# Designing a nanobody against an OmpR/PhoB-type domain

The target is an OmpR/PhoB-type domain-containing protein from Sphingobium sp.

Target sequence: MPLKVQRGRLMVMSEPWRTFWDGREIPLFGRMESRYLSLLLRFGEVGLGAFEMLLGEDTSARAVPVHMSRLRKALIGKPVKIENIHGWGYRLKMEDNP

Starting nanobody, numbered sequentially along the chain: QVQLVESGGGSVQAGGSLRLSCAASGSTSNIDMMAWFRQAPGKGREGVAVIFGGEALNDAVKGRFTISQDNAKNTLYLQMNSLKPEDTAMYYCAALAQDGASRTSGDSSGKLYWGQGTQVTVSS

All structures and binding effects described here are computed by a prediction model rather than measured in a laboratory.

## 1. What do Leu96Phe and Gln98Asn do in the nanobody's CDR3?

The prediction stays about level, so the starting design is kept. Phe96 retains leucine's contacts with the target's Phe43 and Ala50 and adds Leu39, while Asn98 lies more firmly against target Phe43. Extra contact alone does not guarantee a gain.

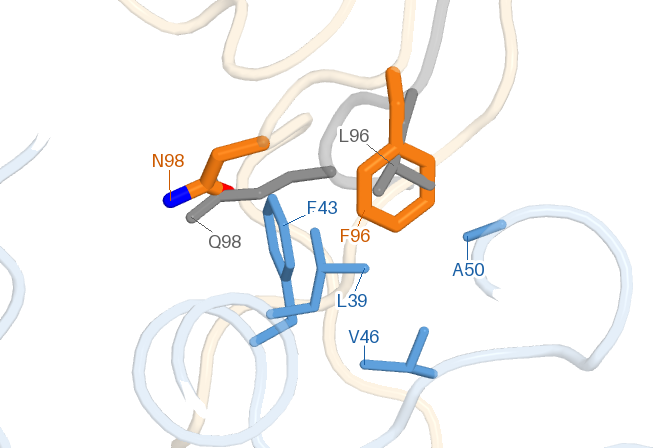
Leu96Phe and Gln98Asn near target Leu39, Phe43 and Ala50, with old side chains gray, new ones orange and target residues blue. These views use one predicted model apiece and draw its polar contacts as dashes; a bond that most other predictions lack is treated as absent in the text.

## 2. What follows from Met33Phe, Ala35Leu, Val50Ile and Gly110Leu?

The variant comes out far behind in the prediction, with no reliable pose. The original residues at 33, 35 and 50 all rest against the target's Met53. Enlarging them together may crowd that methionine, though Gly110Leu in CDR3 could also contribute.

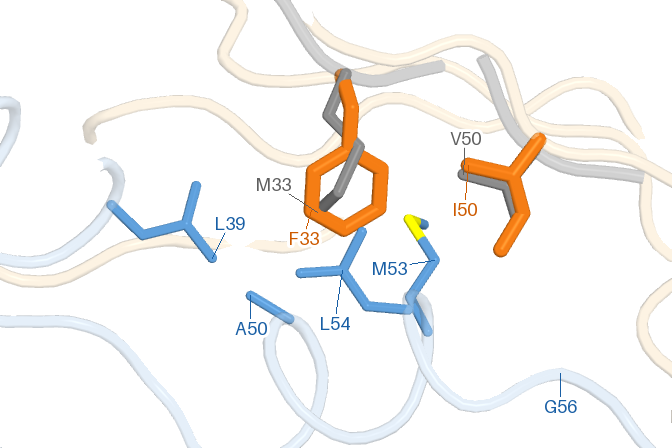
Met33Phe and Val50Ile, overlaid on the earlier pose, near target Met53 and Leu54.

## 3. How do Ala35Leu and Phe52Tyr fare?

They give a poorer predicted binder that the model cannot place with confidence. In CDR2, Phe52 nestles among the target's Leu3, Trp17, Arg35, Leu39 and Leu54. A hydroxyl may be costly in that mostly hydrophobic setting, but Ala35Leu is equally suspect.

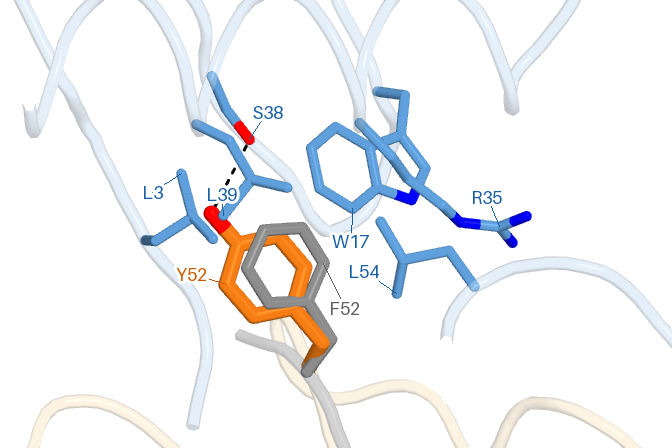
Phe52Tyr among target Leu3, Trp17, Arg35, Leu39 and Leu54.

## 4. What about Glu55Pro, Leu57Tyr, Asp107Tyr and Ser109Leu?

The prediction hardly moves, and none is kept. In CDR2, Pro55 removes a like-charge pairing with target Glu15 but also a hydrogen bond to Trp17, and Tyr57 loses contact with target Arg35. In CDR3, Tyr107 trades a salt bridge to target Arg7 for packing, and Leu109 reaches target Trp88. Gains and losses may cancel.

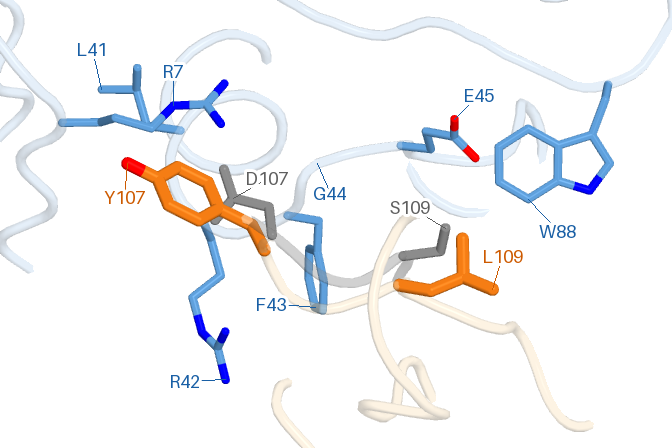
Asp107Tyr and Ser109Leu near target Arg7, Gly44 and Trp88.

## 5. What happens with Val50Leu and Gly54Val in CDR2?

This pair falls far behind in the prediction and yields no dependable pose. Val50 lies against target Met53, while Gly54 only grazes target Met1 and Glu15. Leucine may fit poorly, or branched valine may strain a loop shape that glycine allows.

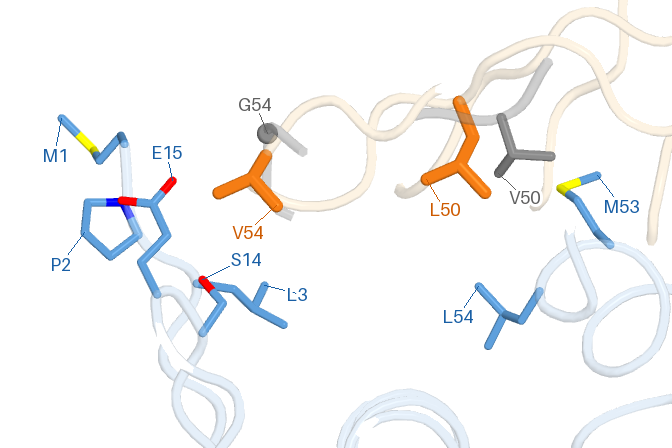
Val50Leu and Gly54Val near target Met53, Met1 and Glu15.

## 6. Where do Ile31Tyr, Gly53Leu, Asn58Thr and Ser108Arg lead?

Predicted binding is about the same, and the start is retained. The pose shifts, and Leu53 settles against target Leu3, which glycine only brushed. Tyr31 and Thr58 find no lasting partner, and Arg108 merely skims target Glu45.

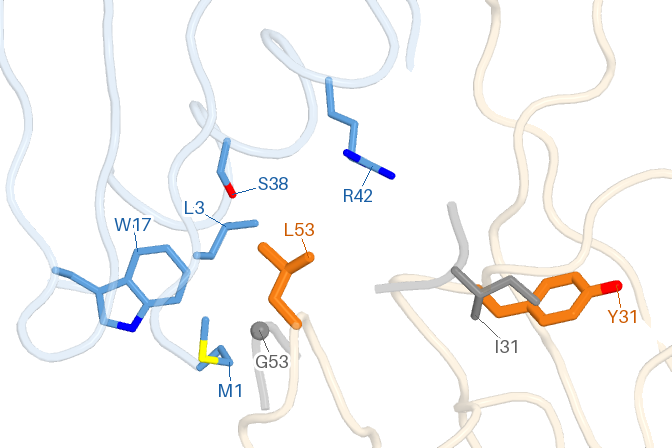
Gly53Leu and Ile31Tyr near target Leu3, Trp17 and Arg42.

## 7. What do Gly54Ser and Thr104Ser change?

The prediction is essentially unchanged, so neither is adopted. Ser54 remains at the fringe, near target Glu15 and Trp17. In CDR3, Ser104 exchanges threonine's packing against target Glu45 for a backbone hydrogen bond. Both positions seem to tolerate a small polar residue.

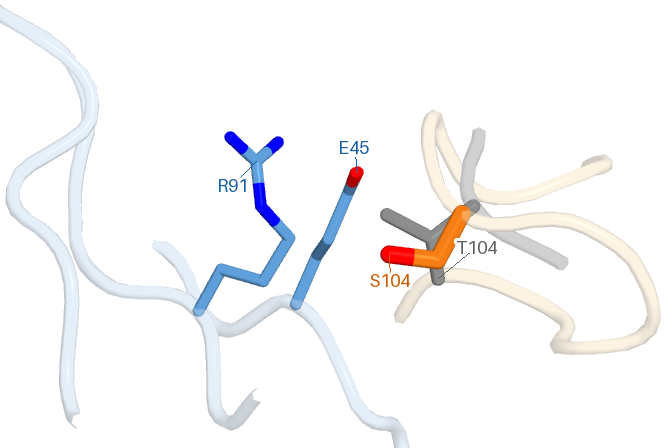
Thr104Ser beside target Glu45 and Arg91.

## 8. How do Asn30Trp, Asp32Glu, Phe52Ile and Ala97Leu work together?

The result is a poorer predicted binder with an uncertain pose. Glutamate preserves the charge that pairs CDR1 with target Arg42, but isoleucine removes the ring that spans five target residues. That loss is a plausible cause, although positions 30 and 97, previously making little or no contact, also gain bulk.

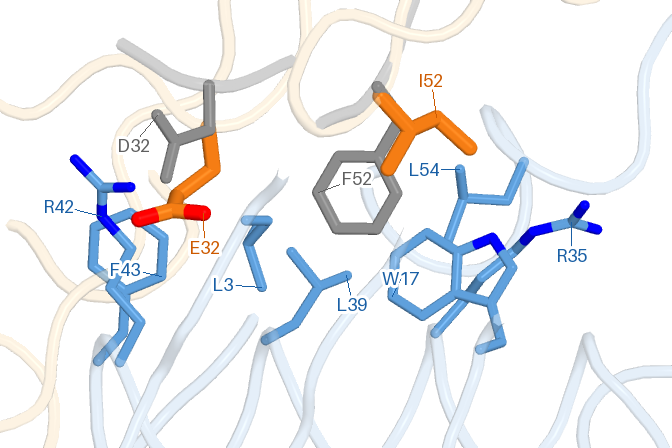
Phe52Ile and Asp32Glu, overlaid on the earlier pose, near target Trp17, Leu39 and Arg42.

## 9. What comes of Ala35Phe, Asn58Arg, Ala97Asp and Arg103Val?

The design comes out far behind in the prediction, without a trustworthy pose. Of the original residues, only Ala35 sits firmly against the target, at Met53, where a ring may not fit. The other three make glancing contacts, but their replacements all alter charge, so the cause remains open.

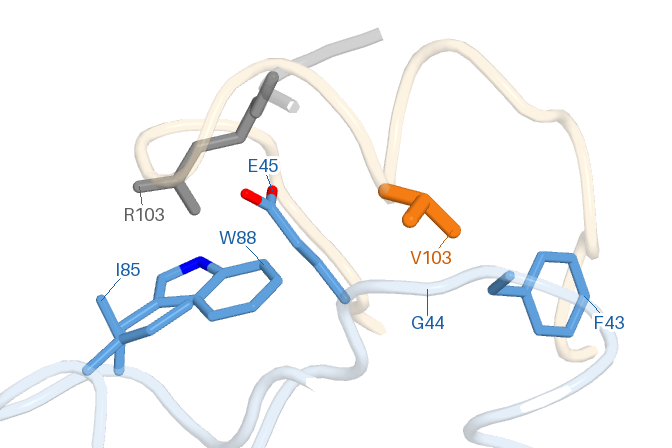
Arg103Val, overlaid on the earlier pose, near target Glu45, Ile85 and Trp88.

## 10. What do Ala35Leu and Gly110Leu do as a pair?

They make a much poorer predicted binder, with no convincing pose. Every variant that enlarges Ala35 has lost ground, suggesting little room beside target Met53. That replacement never appears alone, however, and leucine may also disturb the loop where Gly110 skirts target Phe43 and Glu45.

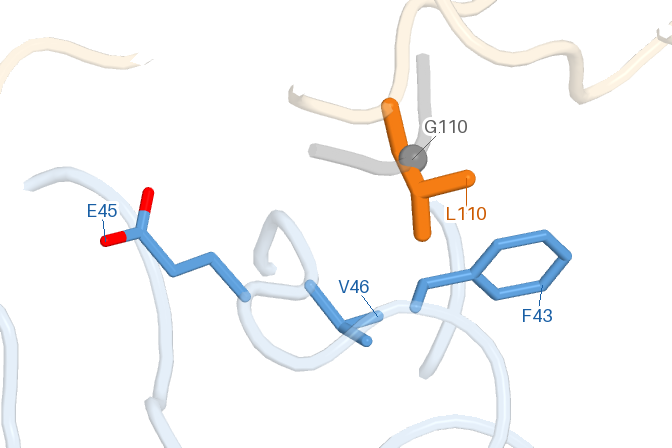
Gly110Leu near target Phe43, Glu45 and Val46.

## 11. What is the effect of Gly53Lys and Ser109Gly?

The variant comes out behind in the prediction, and its placement is unreliable. Both original residues touch the target only lightly, so lost contacts explain little. Lysine's charge may be unwelcome near target Leu3, where leucine was tolerated, or glycine may loosen CDR3.

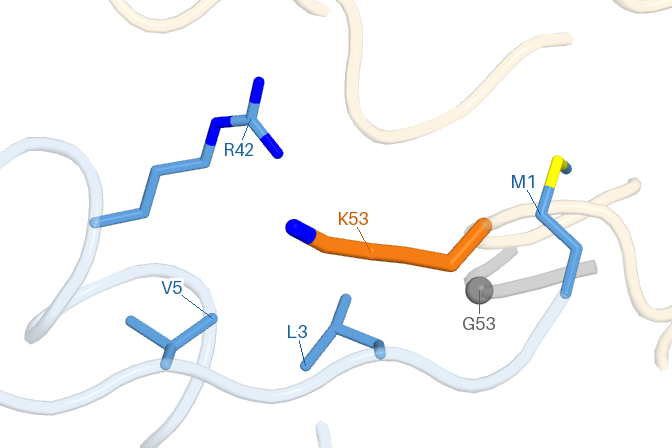
Gly53Lys, overlaid on the earlier pose, near target Met1, Leu3 and Val5.

## 12. What happens with Asn30Ser and Ser109Arg?

This variant comes out ahead in the prediction and becomes the best design so far. Where serine made only faint contact, Arg109 forms a salt bridge with target Glu45 and lies against Trp88, which suits a long side chain with a flat, positive tip. Ser30 gains a backbone hydrogen bond with target Arg42, and the nanobody's Ser108 now bonds to the backbone of target Phe43 and Glu45. Either replacement could contribute.

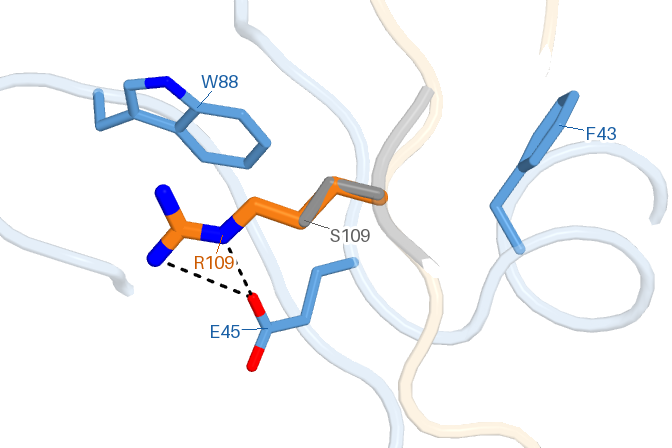
Ser109Arg with target Phe43, Glu45 and Trp88.

## 13. How do Asp32Glu and Asn58Phe fare?

Together they give a better predicted binder, and both are carried forward. Glu32 keeps aspartate's salt bridge to target Arg42 and its contact with Phe43. Phe58 rests on target Gly56, where asparagine had no steady partner. Glycine leaves backbone exposed for a ring to cover, which may explain the gain, though neither replacement is tested alone.

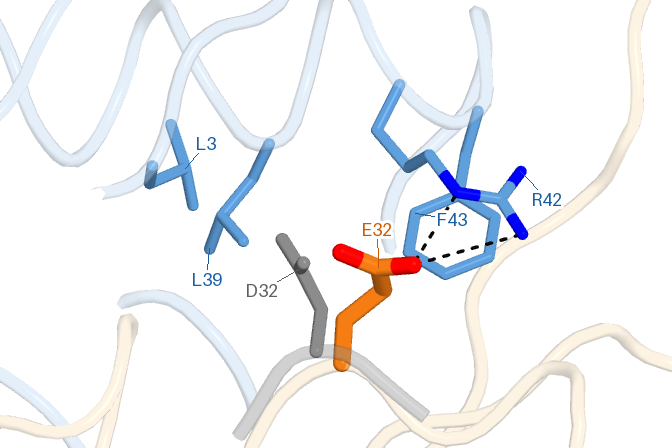
Asp32Glu beside target Arg42 and Phe43.

## 14. What do Arg109Lys and Gly110Ile do?

The pair lands far behind the best design so far in the prediction. Lys109 stays against target Trp88 but, despite its charge, loses the salt bridge to Glu45. Ile110 meets target Phe43 and Val46 but gives up glycine's backbone hydrogen bonds to Glu45 and Gly47. The nanobody's Leu96 and Ser108 lose contacts too, suggesting a wider disturbance of CDR3.

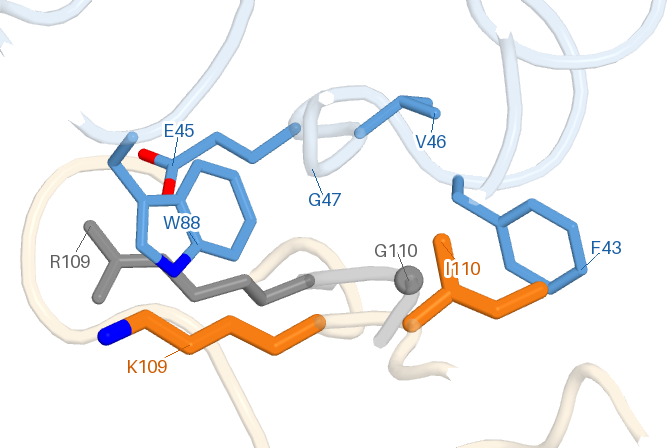
Arg109Lys and Gly110Ile near target Phe43, Glu45, Val46 and Trp88.

## 15. What follows from Ala56Ile, Ser108Arg, Gly110Pro and Leu112Ile?

The combination is a better predicted binder, and all four are kept. Ile56 reaches target Arg35, which alanine did not, and the nanobody's Phe58 spreads onto target Leu54 and Leu55. Pro110 trades glycine's hydrogen bonds for contact with target Phe43. Arg108 retains only its backbone bond to that residue, while Ile112 keeps target Gly49 and Met53 but loses Ala50.

Leu96 loses target Leu39 and Phe43, as in step 14, so those contacts look dispensable. Broader CDR2 packing or a stiffer CDR3 may outweigh the losses.

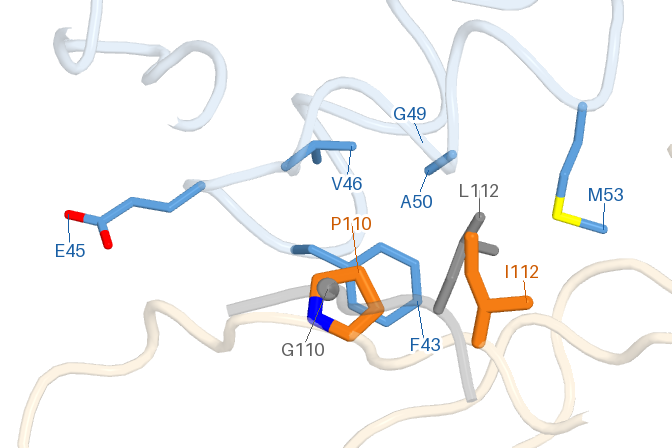
Gly110Pro and Leu112Ile near target Phe43, Gly49 and Met53.

## 16. What about Phe58Ile and Arg109Ser?

Predicted binding is much poorer, and both are dropped. Ile58 keeps target Leu55 and Gly56 but loses Leu54. Ser109 still touches target Trp88 and bonds to the backbone of Gly47, but the salt bridge to Glu45 disappears. That bridge also vanished in step 14, which suggests it matters without isolating it.

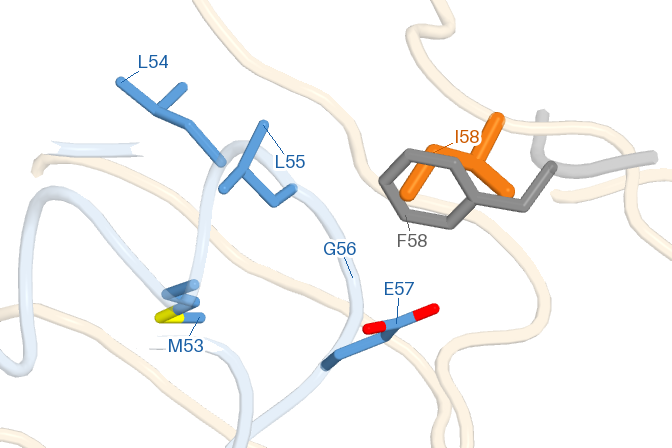
Phe58Ile beside target Leu54, Leu55 and Gly56.

## 17. Where do Leu57Tyr and Gln98Glu lead?

The prediction stays about even, so the best design so far stands. Glu98 adds a salt bridge to target Arg42 and firmer contact with Phe43, while Tyr57 only brushes target Gly56 and Glu57. The nanobody's Phe58 slips off target Leu54, perhaps offsetting the gain.

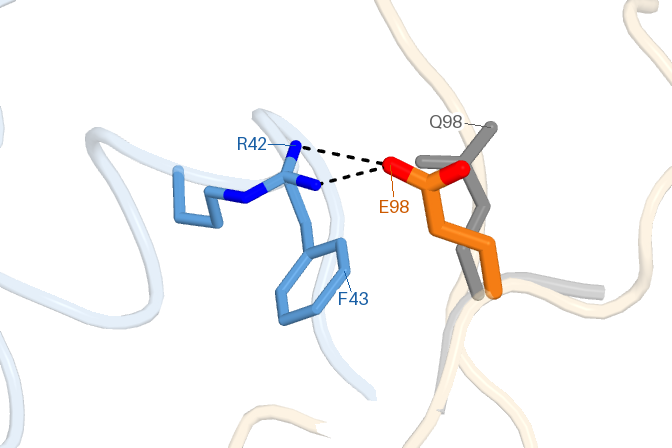
Gln98Glu beside target Arg42 and Phe43.

## What does this target want from a binder?

The best design overall comes from step 15. It is a far better predicted binder than the start, with a confidently modelled interface, and carries Asn30Ser, Asp32Glu, Ala56Ile, Asn58Phe, Ser108Arg, Ser109Arg, Gly110Pro and Leu112Ile.

Final sequence: QVQLVESGGGSVQAGGSLRLSCAASGSTSSIEMMAWFRQAPGKGREGVAVIFGGEILFDAVKGRFTISQDNAKNTLYLQMNSLKPEDTAMYYCAALAQDGASRTSGDRRPKIYWGQGTQVTVSS

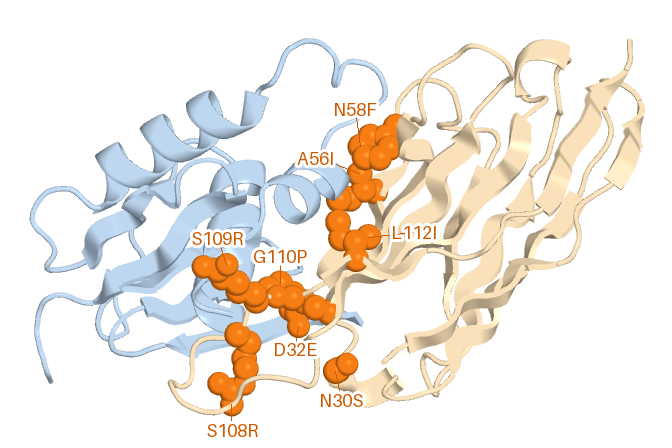
The final complex, with the target pale blue, the nanobody pale orange and side chains that differ from the start as orange spheres.

The predictions favor hydrophobic cover for the target's Leu39, Met53 and Leu54, supplied by the nanobody's Met33, Phe37, Phe52 and Ile112. Nearby, they favor an aromatic ring at 58 over target residues 54 to 56, with Ile56 against target Arg35 and Pro110 against target Phe43.

They also favor matched charges: an acid at 32 for target Arg42, arginine at 109 for target Glu45 and Trp88, and possibly Asp107 for target Arg7, although a variant with tyrosine there holds level.

The replacements to avoid, each seen only alongside others, are larger side chains at nanobody positions 35 and 50, tyrosine or isoleucine at 52, lysine at 53, valine at 54, leucine or isoleucine at 110, and lysine or serine in place of Arg109.